Scientist: A cysteine sits at the heart of a largely helical site on our target, a putative peptidyl-tRNA hydrolase, and a 64-residue minibinder is modelled with two helices lying over it.

The target sequence is: MANVFDNSSYRDMLKMVFVIRDDLKMTKGEIVSQCCHGAISAYEKSKKYSPDYLKRWLKNGQVKETVKVDNENEMMDIRENATAIGVNYYIVQNDKRQKCNTVLVIGPAPNYMFESLTRSLKPL

The starting binder is: MSDDNFEGENGFSMTITREEYEEVLDDAYEFGEKRSAQGEPLSDILKIAAELALEYNSEKRREQ

Co-folded model of the target and the binder:
């Protein structure tokens, strides 16, 4: 079933991806704080809705990737695509006054699921 | 906006209290500012901070 060179393992390796609103010009501390909020929330959501992915991700290095988008529409398009393929996500909202979507956290999920979601995005 | 946006809207419960959660976010802010001032790339800082935040969250649940 698995081949000798373990090539299928890459597609099934898991990662959590942070999509960050670069256009908001958040300070470095704000970005880190918002991402920690998102990480905890995505973790808790995955315990309920994708526990197998979460367990595998925790056991295999907790790989994380950071990418950026330049506007809210790009972020919402990714969210819509994540919904369409059934990948868990969490959107961090910074401020009740603005209700600004600052970070979209996707997964943890297998690498192959991100090909249509974040492949074209620039790294943070 | 509801008081527990992430919990009430998604039907999942948080492992840590609101107070502990806010402390984690304050610590994460200071960590990000400090490491950035030392010249570390933001992507590396973020990955480390997220790992530490998740570890803290898990330890609080285990210790409870």

How is each binder mutation judged?

Colleague: Against the baseline, meaning the best design so far. Every structure and outcome is a computed prediction, with nothing measured in a lab.

Scientist: Does valine in place of Ser58 sacrifice binding strength?

Colleague: No, predicted strength is preserved. The serine, in the second helix, only grazes the target's Tyr43. Valine rests against that ring, but the added contact brings no evident benefit, so we keep serine.

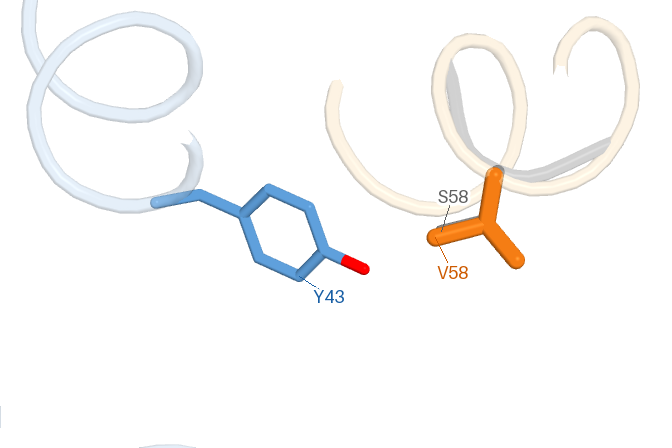
Valine in place of Ser58 beside target Tyr43, with the old side chain gray, the new one orange and the target blue. In every panel, a dashed line is a polar contact in that particular model; the text follows the consensus of the predictions, so the two can differ.

Scientist: With glutamine in place of Lys47 and threonine in place of Ala49, is the mutant stronger or weaker than the baseline?

Colleague: Much weaker, in the prediction. In the second helix, glutamine trades lysine's packing against target Lys64 for hydrogen bonds to the target backbone at Gly61, Gly61's neighbour Gln62, and Lys64. Threonine presses on target Val32, which alanine only brushes. Binder Ile45 also meets Val32, while binder Ala28 loses both Val32 and Ser33. The first helix may be displaced, but neither mutation can be blamed alone.

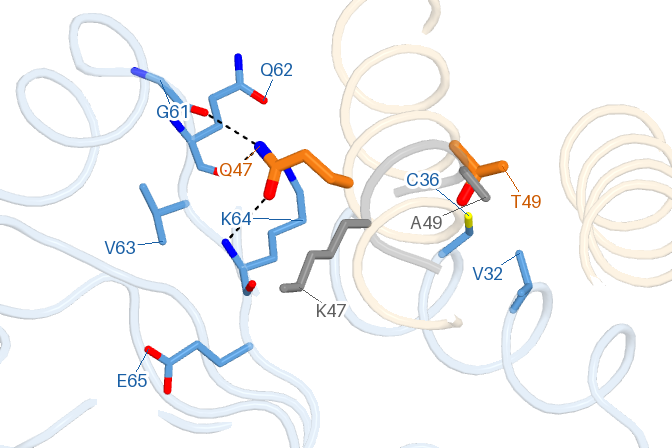
Glutamine in place of Lys47 and threonine in place of Ala49, with target Val32, Cys36 and Gly61 through Glu65.

Scientist: For lysine in place of Ala28, which way does binding move?

Colleague: Downward: predicted binding deteriorates sharply. This first-helix alanine nestles among the target's Val32, Ser33 and Cys36. The mutant cannot be placed reliably, so I can only infer that a long, charged chain suits that close fit poorly.

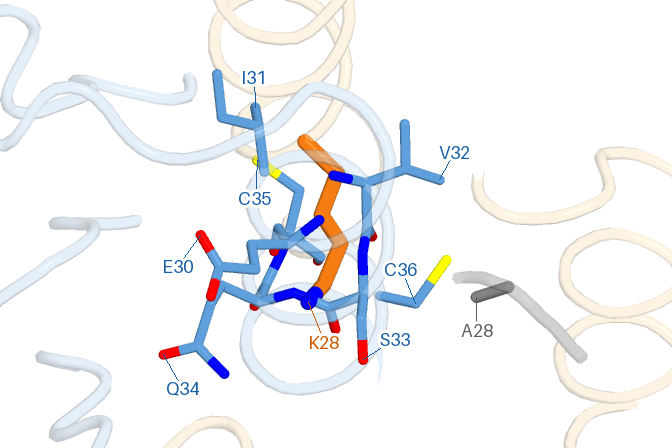
Lysine in place of Ala28, overlaid on the baseline pose beside target Val32, Ser33 and Cys36.

Scientist: Should I prioritize tryptophan in place of both Phe6 and Ala50?

Colleague: No, deprioritize it; expected binding falls steeply. In the baseline, the loop's Phe6 lies against target Tyr90, and the second helix's Ala50 against target Lys64. No dependable arrangement emerges for the mutant. Crowding at position 50 is plausible, though either mutation could be responsible.

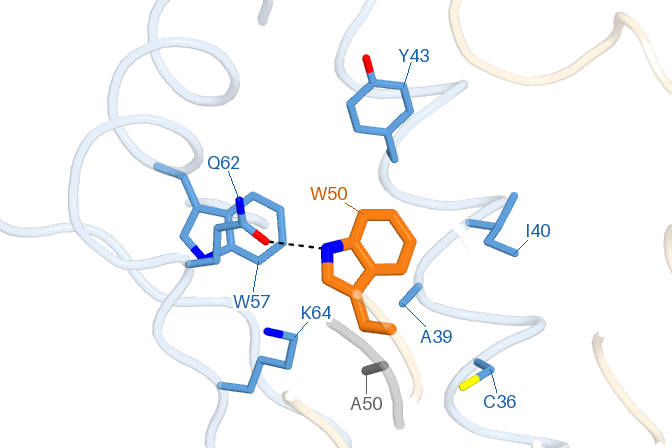
Tryptophan in place of Ala50, with target residues including Cys36, Trp57 and Lys64.

Scientist: Does asparagine in place of Gly32 cost binding strength?

Colleague: Yes, a great deal of predicted strength. This first-helix glycine skims the target's Lys28, Gly29 and Val32. The mutant's contacts are uncertain, but having no side chain here may be what lets the helices approach closely.

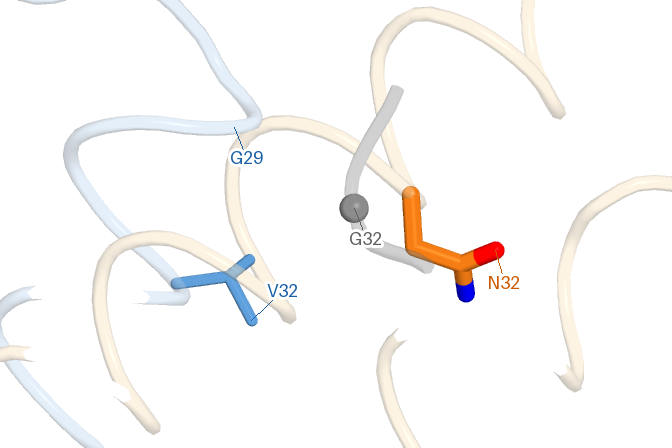
Asparagine in place of Gly32, overlaid on the baseline pose near target Gly29 and Val32.

Scientist: Does glutamine in place of Ser36 make a stronger binder or a weaker one?

Colleague: A far weaker one is predicted. The serine, also in the first helix, sits against target Lys28, and the mutant has no trustworthy placement. Both side chains are polar, so length may matter, but the contacts don't explain so large a loss.

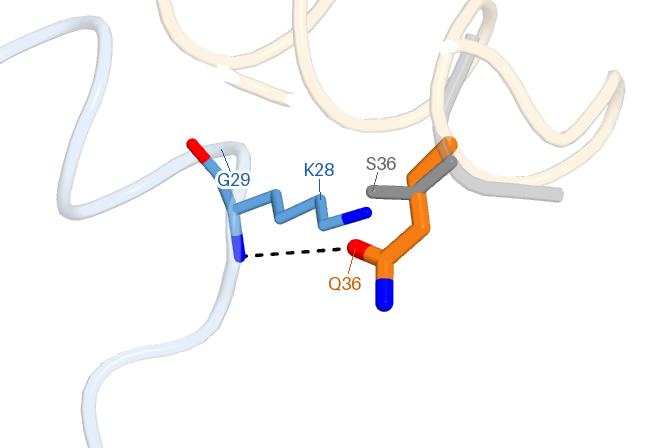
Glutamine in place of Ser36, near target Lys28 and Gly29.

Scientist: What is the direction of any change with glycine in place of Leu54?

Colleague: Steeply downward for modelled binding. From the second helix, leucine covers a hydrophobic patch formed by the target's Ala39, Ile40, Tyr43 and Trp57. The mutant's position is unresolved, but glycine presumably leaves that patch bare and may loosen the helix too.

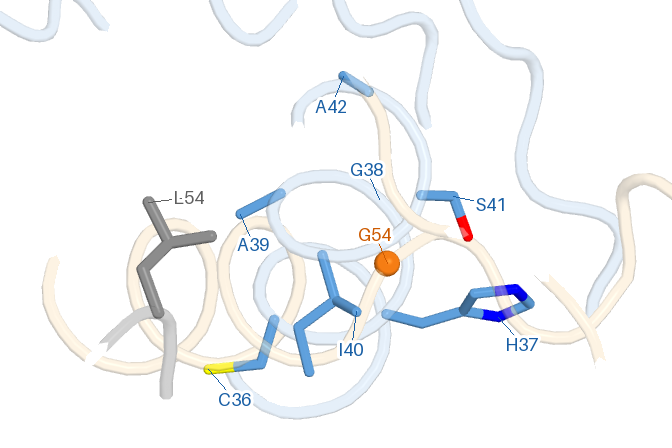
Glycine in place of Leu54, overlaid on the baseline pose alongside target Cys36 through Ala42.

Scientist: Should tyrosine in place of Ala28 be high on my list?

Colleague: No; predicted binding drops a long way. Alanine's snug contact with target Val32, Ser33 and Cys36 gives way to an uncertain complex. A ring fares as badly as lysine, which suggests that size is the shared problem.

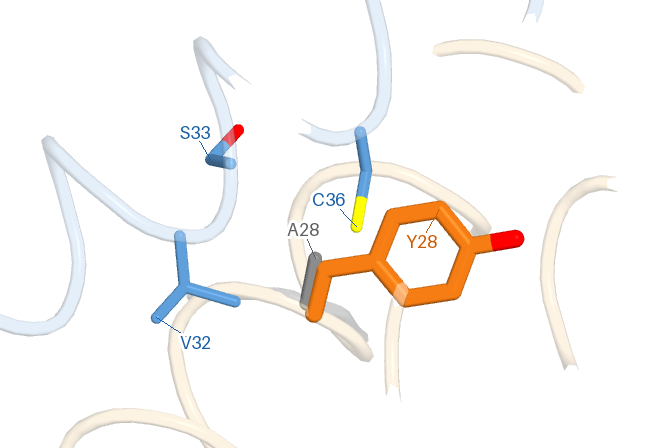
Tyrosine in place of Ala28, with target Val32, Ser33 and Cys36.

Scientist: Does tryptophan in place of Ala53 sacrifice strength?

Colleague: Yes, the computed loss is large. Alanine's methyl group, on the second helix, fits against the target's Cys36 and Ile40. Where the mutant sits is unclear, but a double ring is probably hard to accommodate there.

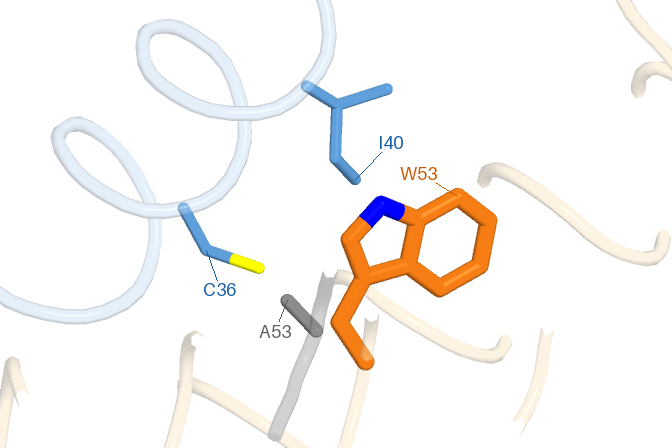
Tryptophan in place of Ala53, beside target Cys36 and Ile40.

Scientist: Take tyrosine in place of Phe12 together with glutamine in place of Ser36. Stronger or weaker?

Colleague: Far weaker, as modelled. The loop's Phe12 normally lies along target Glu44, Lys45 and Lys48, and Ser36 meets target Lys28; neither replacement can be located with confidence. The glutamine is very damaging alone, so this says little about the tyrosine.

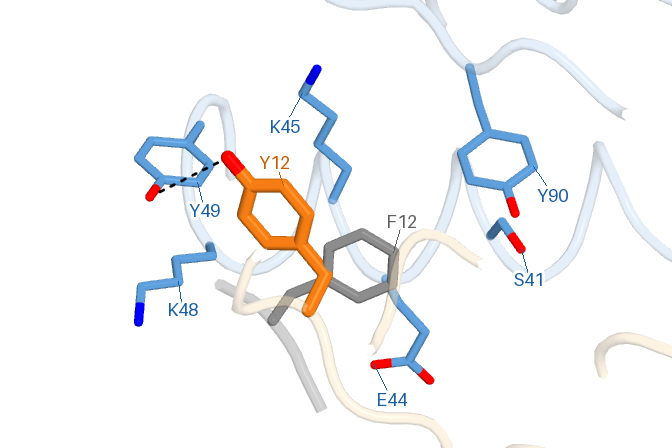
Tyrosine in place of Phe12, with target residues including Glu44, Lys45, Lys48 and Tyr90.

Scientist: Which way does binding go with histidine in place of Gly32?

Colleague: Downward, by a wide predicted margin. Glycine's light touch on target Lys28, Gly29 and Val32 is replaced by no settled fit. As with asparagine, the likely reason is lack of room, so a position with little contact can still matter.

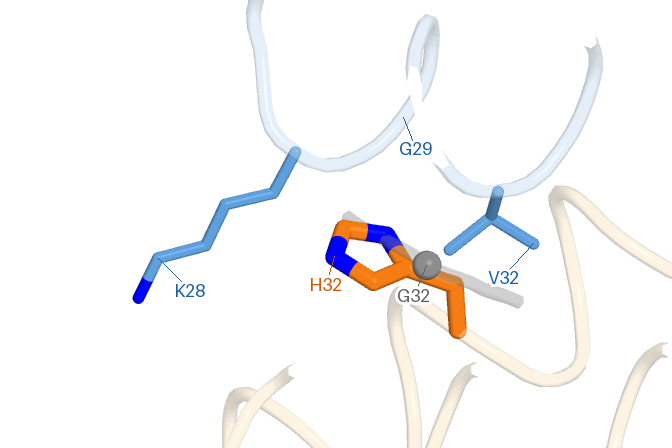
Histidine in place of Gly32, near target Lys28, Gly29 and Val32.

Scientist: Should I prioritize phenylalanine in place of Tyr21?

Colleague: Yes; predicted binding rises. This first-helix ring still lies against target His37 and Ile40, although the hydrogen bond to His37 goes with the hydroxyl. Binder Thr15 also gains a backbone hydrogen bond to target Glu44. Perhaps the hydroxyl's bond doesn't repay the cost of taking it out of water. This mutant becomes the baseline.

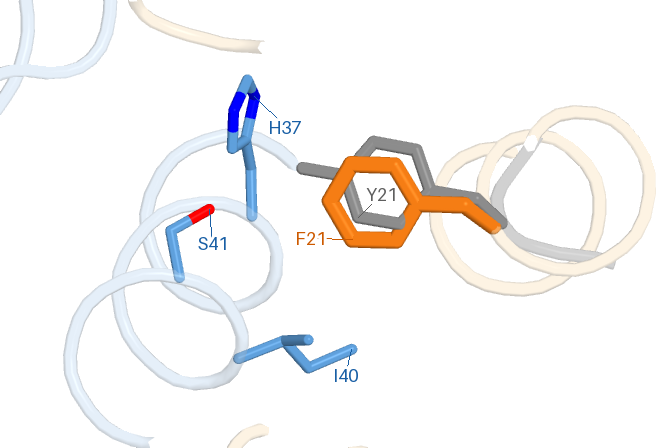
Phenylalanine in place of Tyr21, with target His37, Ile40 and Ser41.

Scientist: Is any strength given up with glutamine in place of Ser2?

Colleague: No, computed strength holds. Neither residue keeps a lasting contact with the target from this end of the loop. The backbone bond from binder Thr15 to target Glu44 disappears without evident cost. Serine stays.

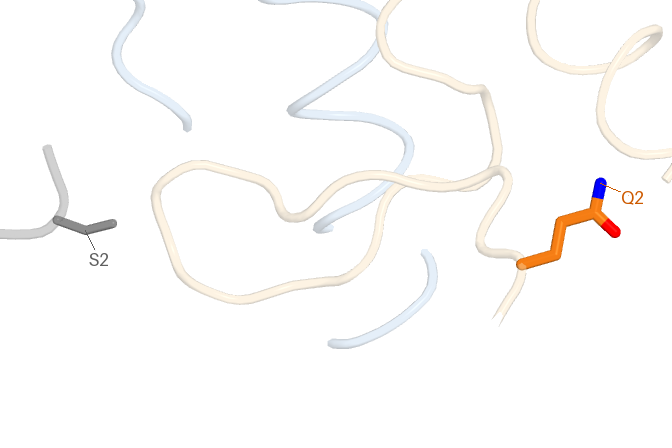
Glutamine in place of Ser2, with the baseline binder overlaid on the mutant's pose and no target residue close enough to draw.

Scientist: Which better describes isoleucine in place of Leu46 plus methionine in place of Ser58, stronger or weaker?

Colleague: Stronger, by prediction. In the second helix, isoleucine keeps leucine's contacts with target Ile31, Cys35 and Thr66, while binder Ile45 takes over the one with Val32. Methionine reaches the target's Tyr43 and Leu58, where serine hardly meets Tyr43. Its reach may offer something valine's doesn't, but the credit can't be divided between the mutations. Both enter the baseline.

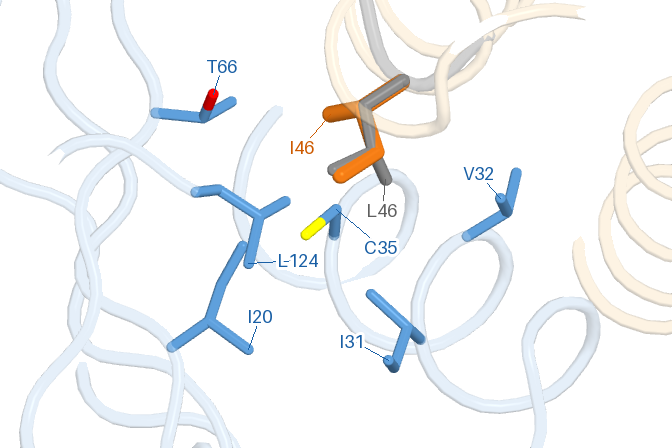
Isoleucine in place of Leu46, among target Ile20, Ile31, Val32, Cys35, Thr66 and Leu124.

Scientist: With tyrosine in place of Met14 and threonine in place of Phe21, which way does binding shift?

Colleague: Neither way, in the model. Loop position 14 moves from target Ile40 and Glu44 to Lys45, and threonine gives up the ring's contacts with target His37 and Ile40. Binder Arg61 gains a salt bridge to target Glu44, which loses packing from Phe12 and a hydrogen bond from Thr15. Binder Ala28 also leaves target Val32. Gains and losses may cancel, and neither mutation is kept.

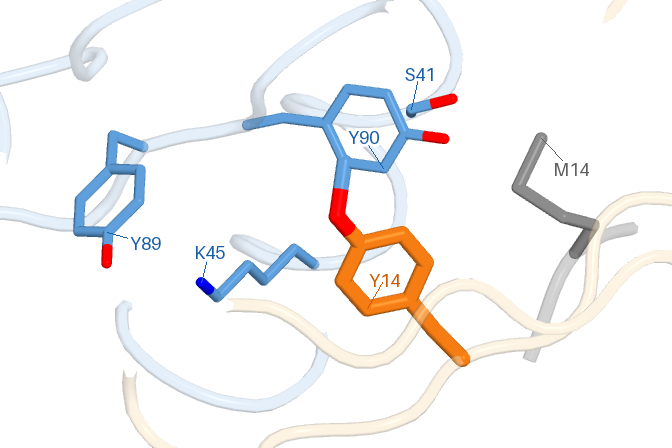
Tyrosine in place of Met14, with the baseline binder overlaid on the mutant's pose near target Ser41, Lys45, Tyr89 and Tyr90.

Scientist: Is tryptophan in place of both Glu51 and Ala53 worth prioritizing?

Colleague: No; expected binding falls. On the second helix, Glu51 only brushes target Lys64, and its replacement just skims Gln62 and Lys64. Tryptophan at 53 retains target Cys36 but loses Ile40, and binder Ala28 parts from target Val32. That fits the earlier suggestion that position 53 dislikes bulk, though this pair doesn't isolate it.

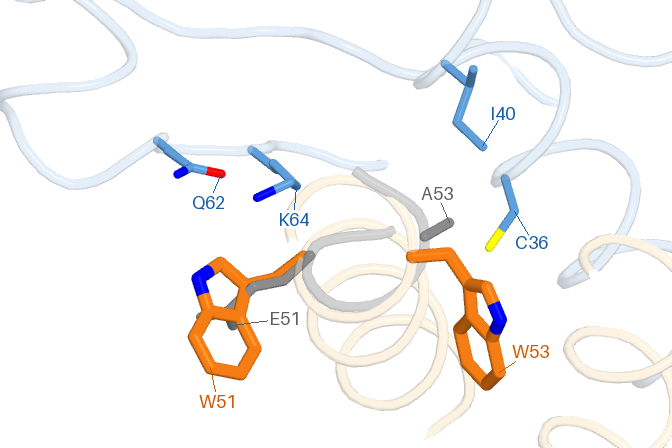
Tryptophan in place of Glu51 and Ala53, with target Cys36, Ile40, Gln62 and Lys64.

Scientist: Do threonine in place of Glu7 and valine in place of Asn57 sacrifice strength?

Colleague: No, predicted strength is about the same. The loop's Glu7 hydrogen-bonds to target His37 and Tyr90, whereas threonine makes no persistent contact. In the second helix, valine keeps asparagine's contact with target Ile40 and swaps a hydrogen bond to Glu44 for packing against Tyr43. Either those bonds matter little or the packing compensates. The baseline stands.

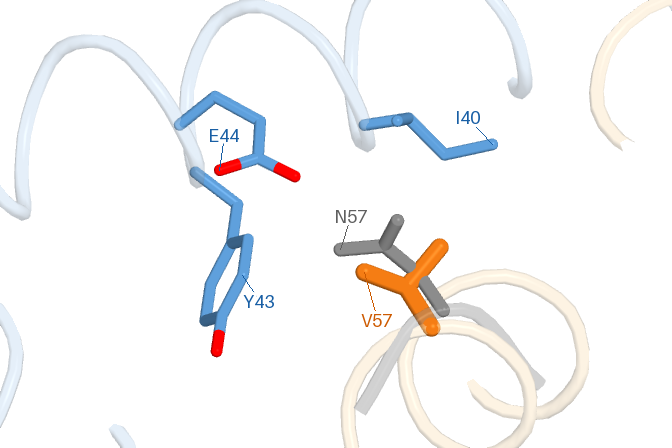
Valine in place of Asn57, with target Ile40, Tyr43 and Glu44.

Scientist: Is the mutant with glutamate in place of Arg61 a stronger binder or a weaker one?

Colleague: A stronger one is predicted. The arginine, late in the second helix, holds a positive charge near the target's Lys47. Glutamate forms a salt bridge with that lysine, and both packs against and hydrogen-bonds to target Tyr43. Binder Ser43 also gains a hydrogen bond to target Thr66. These gains apparently outweigh having the target's negative Glu44 nearby, and the mutation is kept.

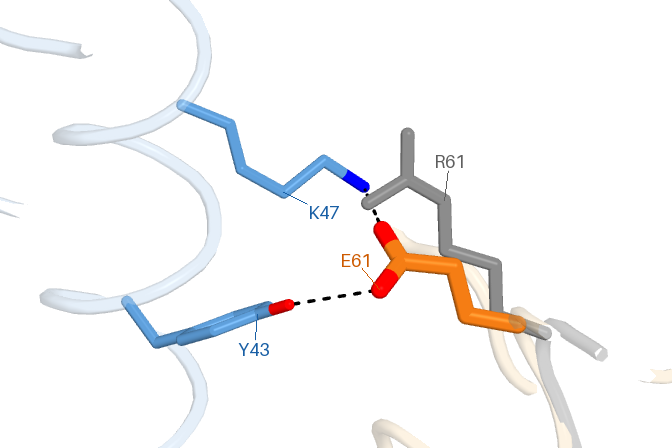
Glutamate in place of Arg61, beside target Tyr43 and Lys47.

Scientist: Which design comes out best overall?

Colleague: The one carrying Phe21, Ile46, Met58 and Glu61, which is predicted to bind far better than the start.

Its sequence is: MSDDNFEGENGFSMTITREEFEEVLDDAYEFGEKRSAQGEPLSDIIKIAAELALEYNMEKEREQ

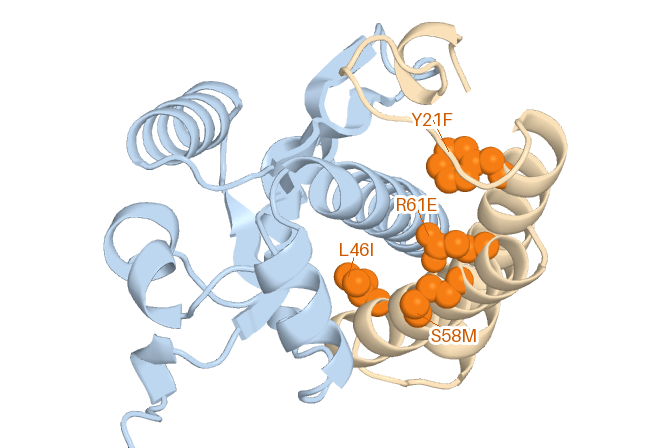
The whole final complex, with the target pale blue, the binder pale orange and side chains that differ from the start as orange spheres.

Scientist: So what does this target want from a binder?

Colleague: The predictions favor small residues where the helices meet closely: binder Ala28, Gly32, Ser36 and Ala53, facing the target from Lys28 to Ile40. Around them they favor hydrophobic side chains, notably Leu54 on the patch around target Tyr43 and Trp57, along with Ile46 and Met58, which are supported only as a pair. Phenylalanine is preferred to tyrosine at binder position 21, though a ring there is dispensable when position 14 is tyrosine. At the edge, an acidic residue at binder position 61 suits the target's Lys47.

Extra hydrogen bonds alone are no assurance of better predicted binding. The things to avoid are added bulk at the close-fitting positions, stripping away Leu54's side chain, and a positive charge facing the target's Lys47.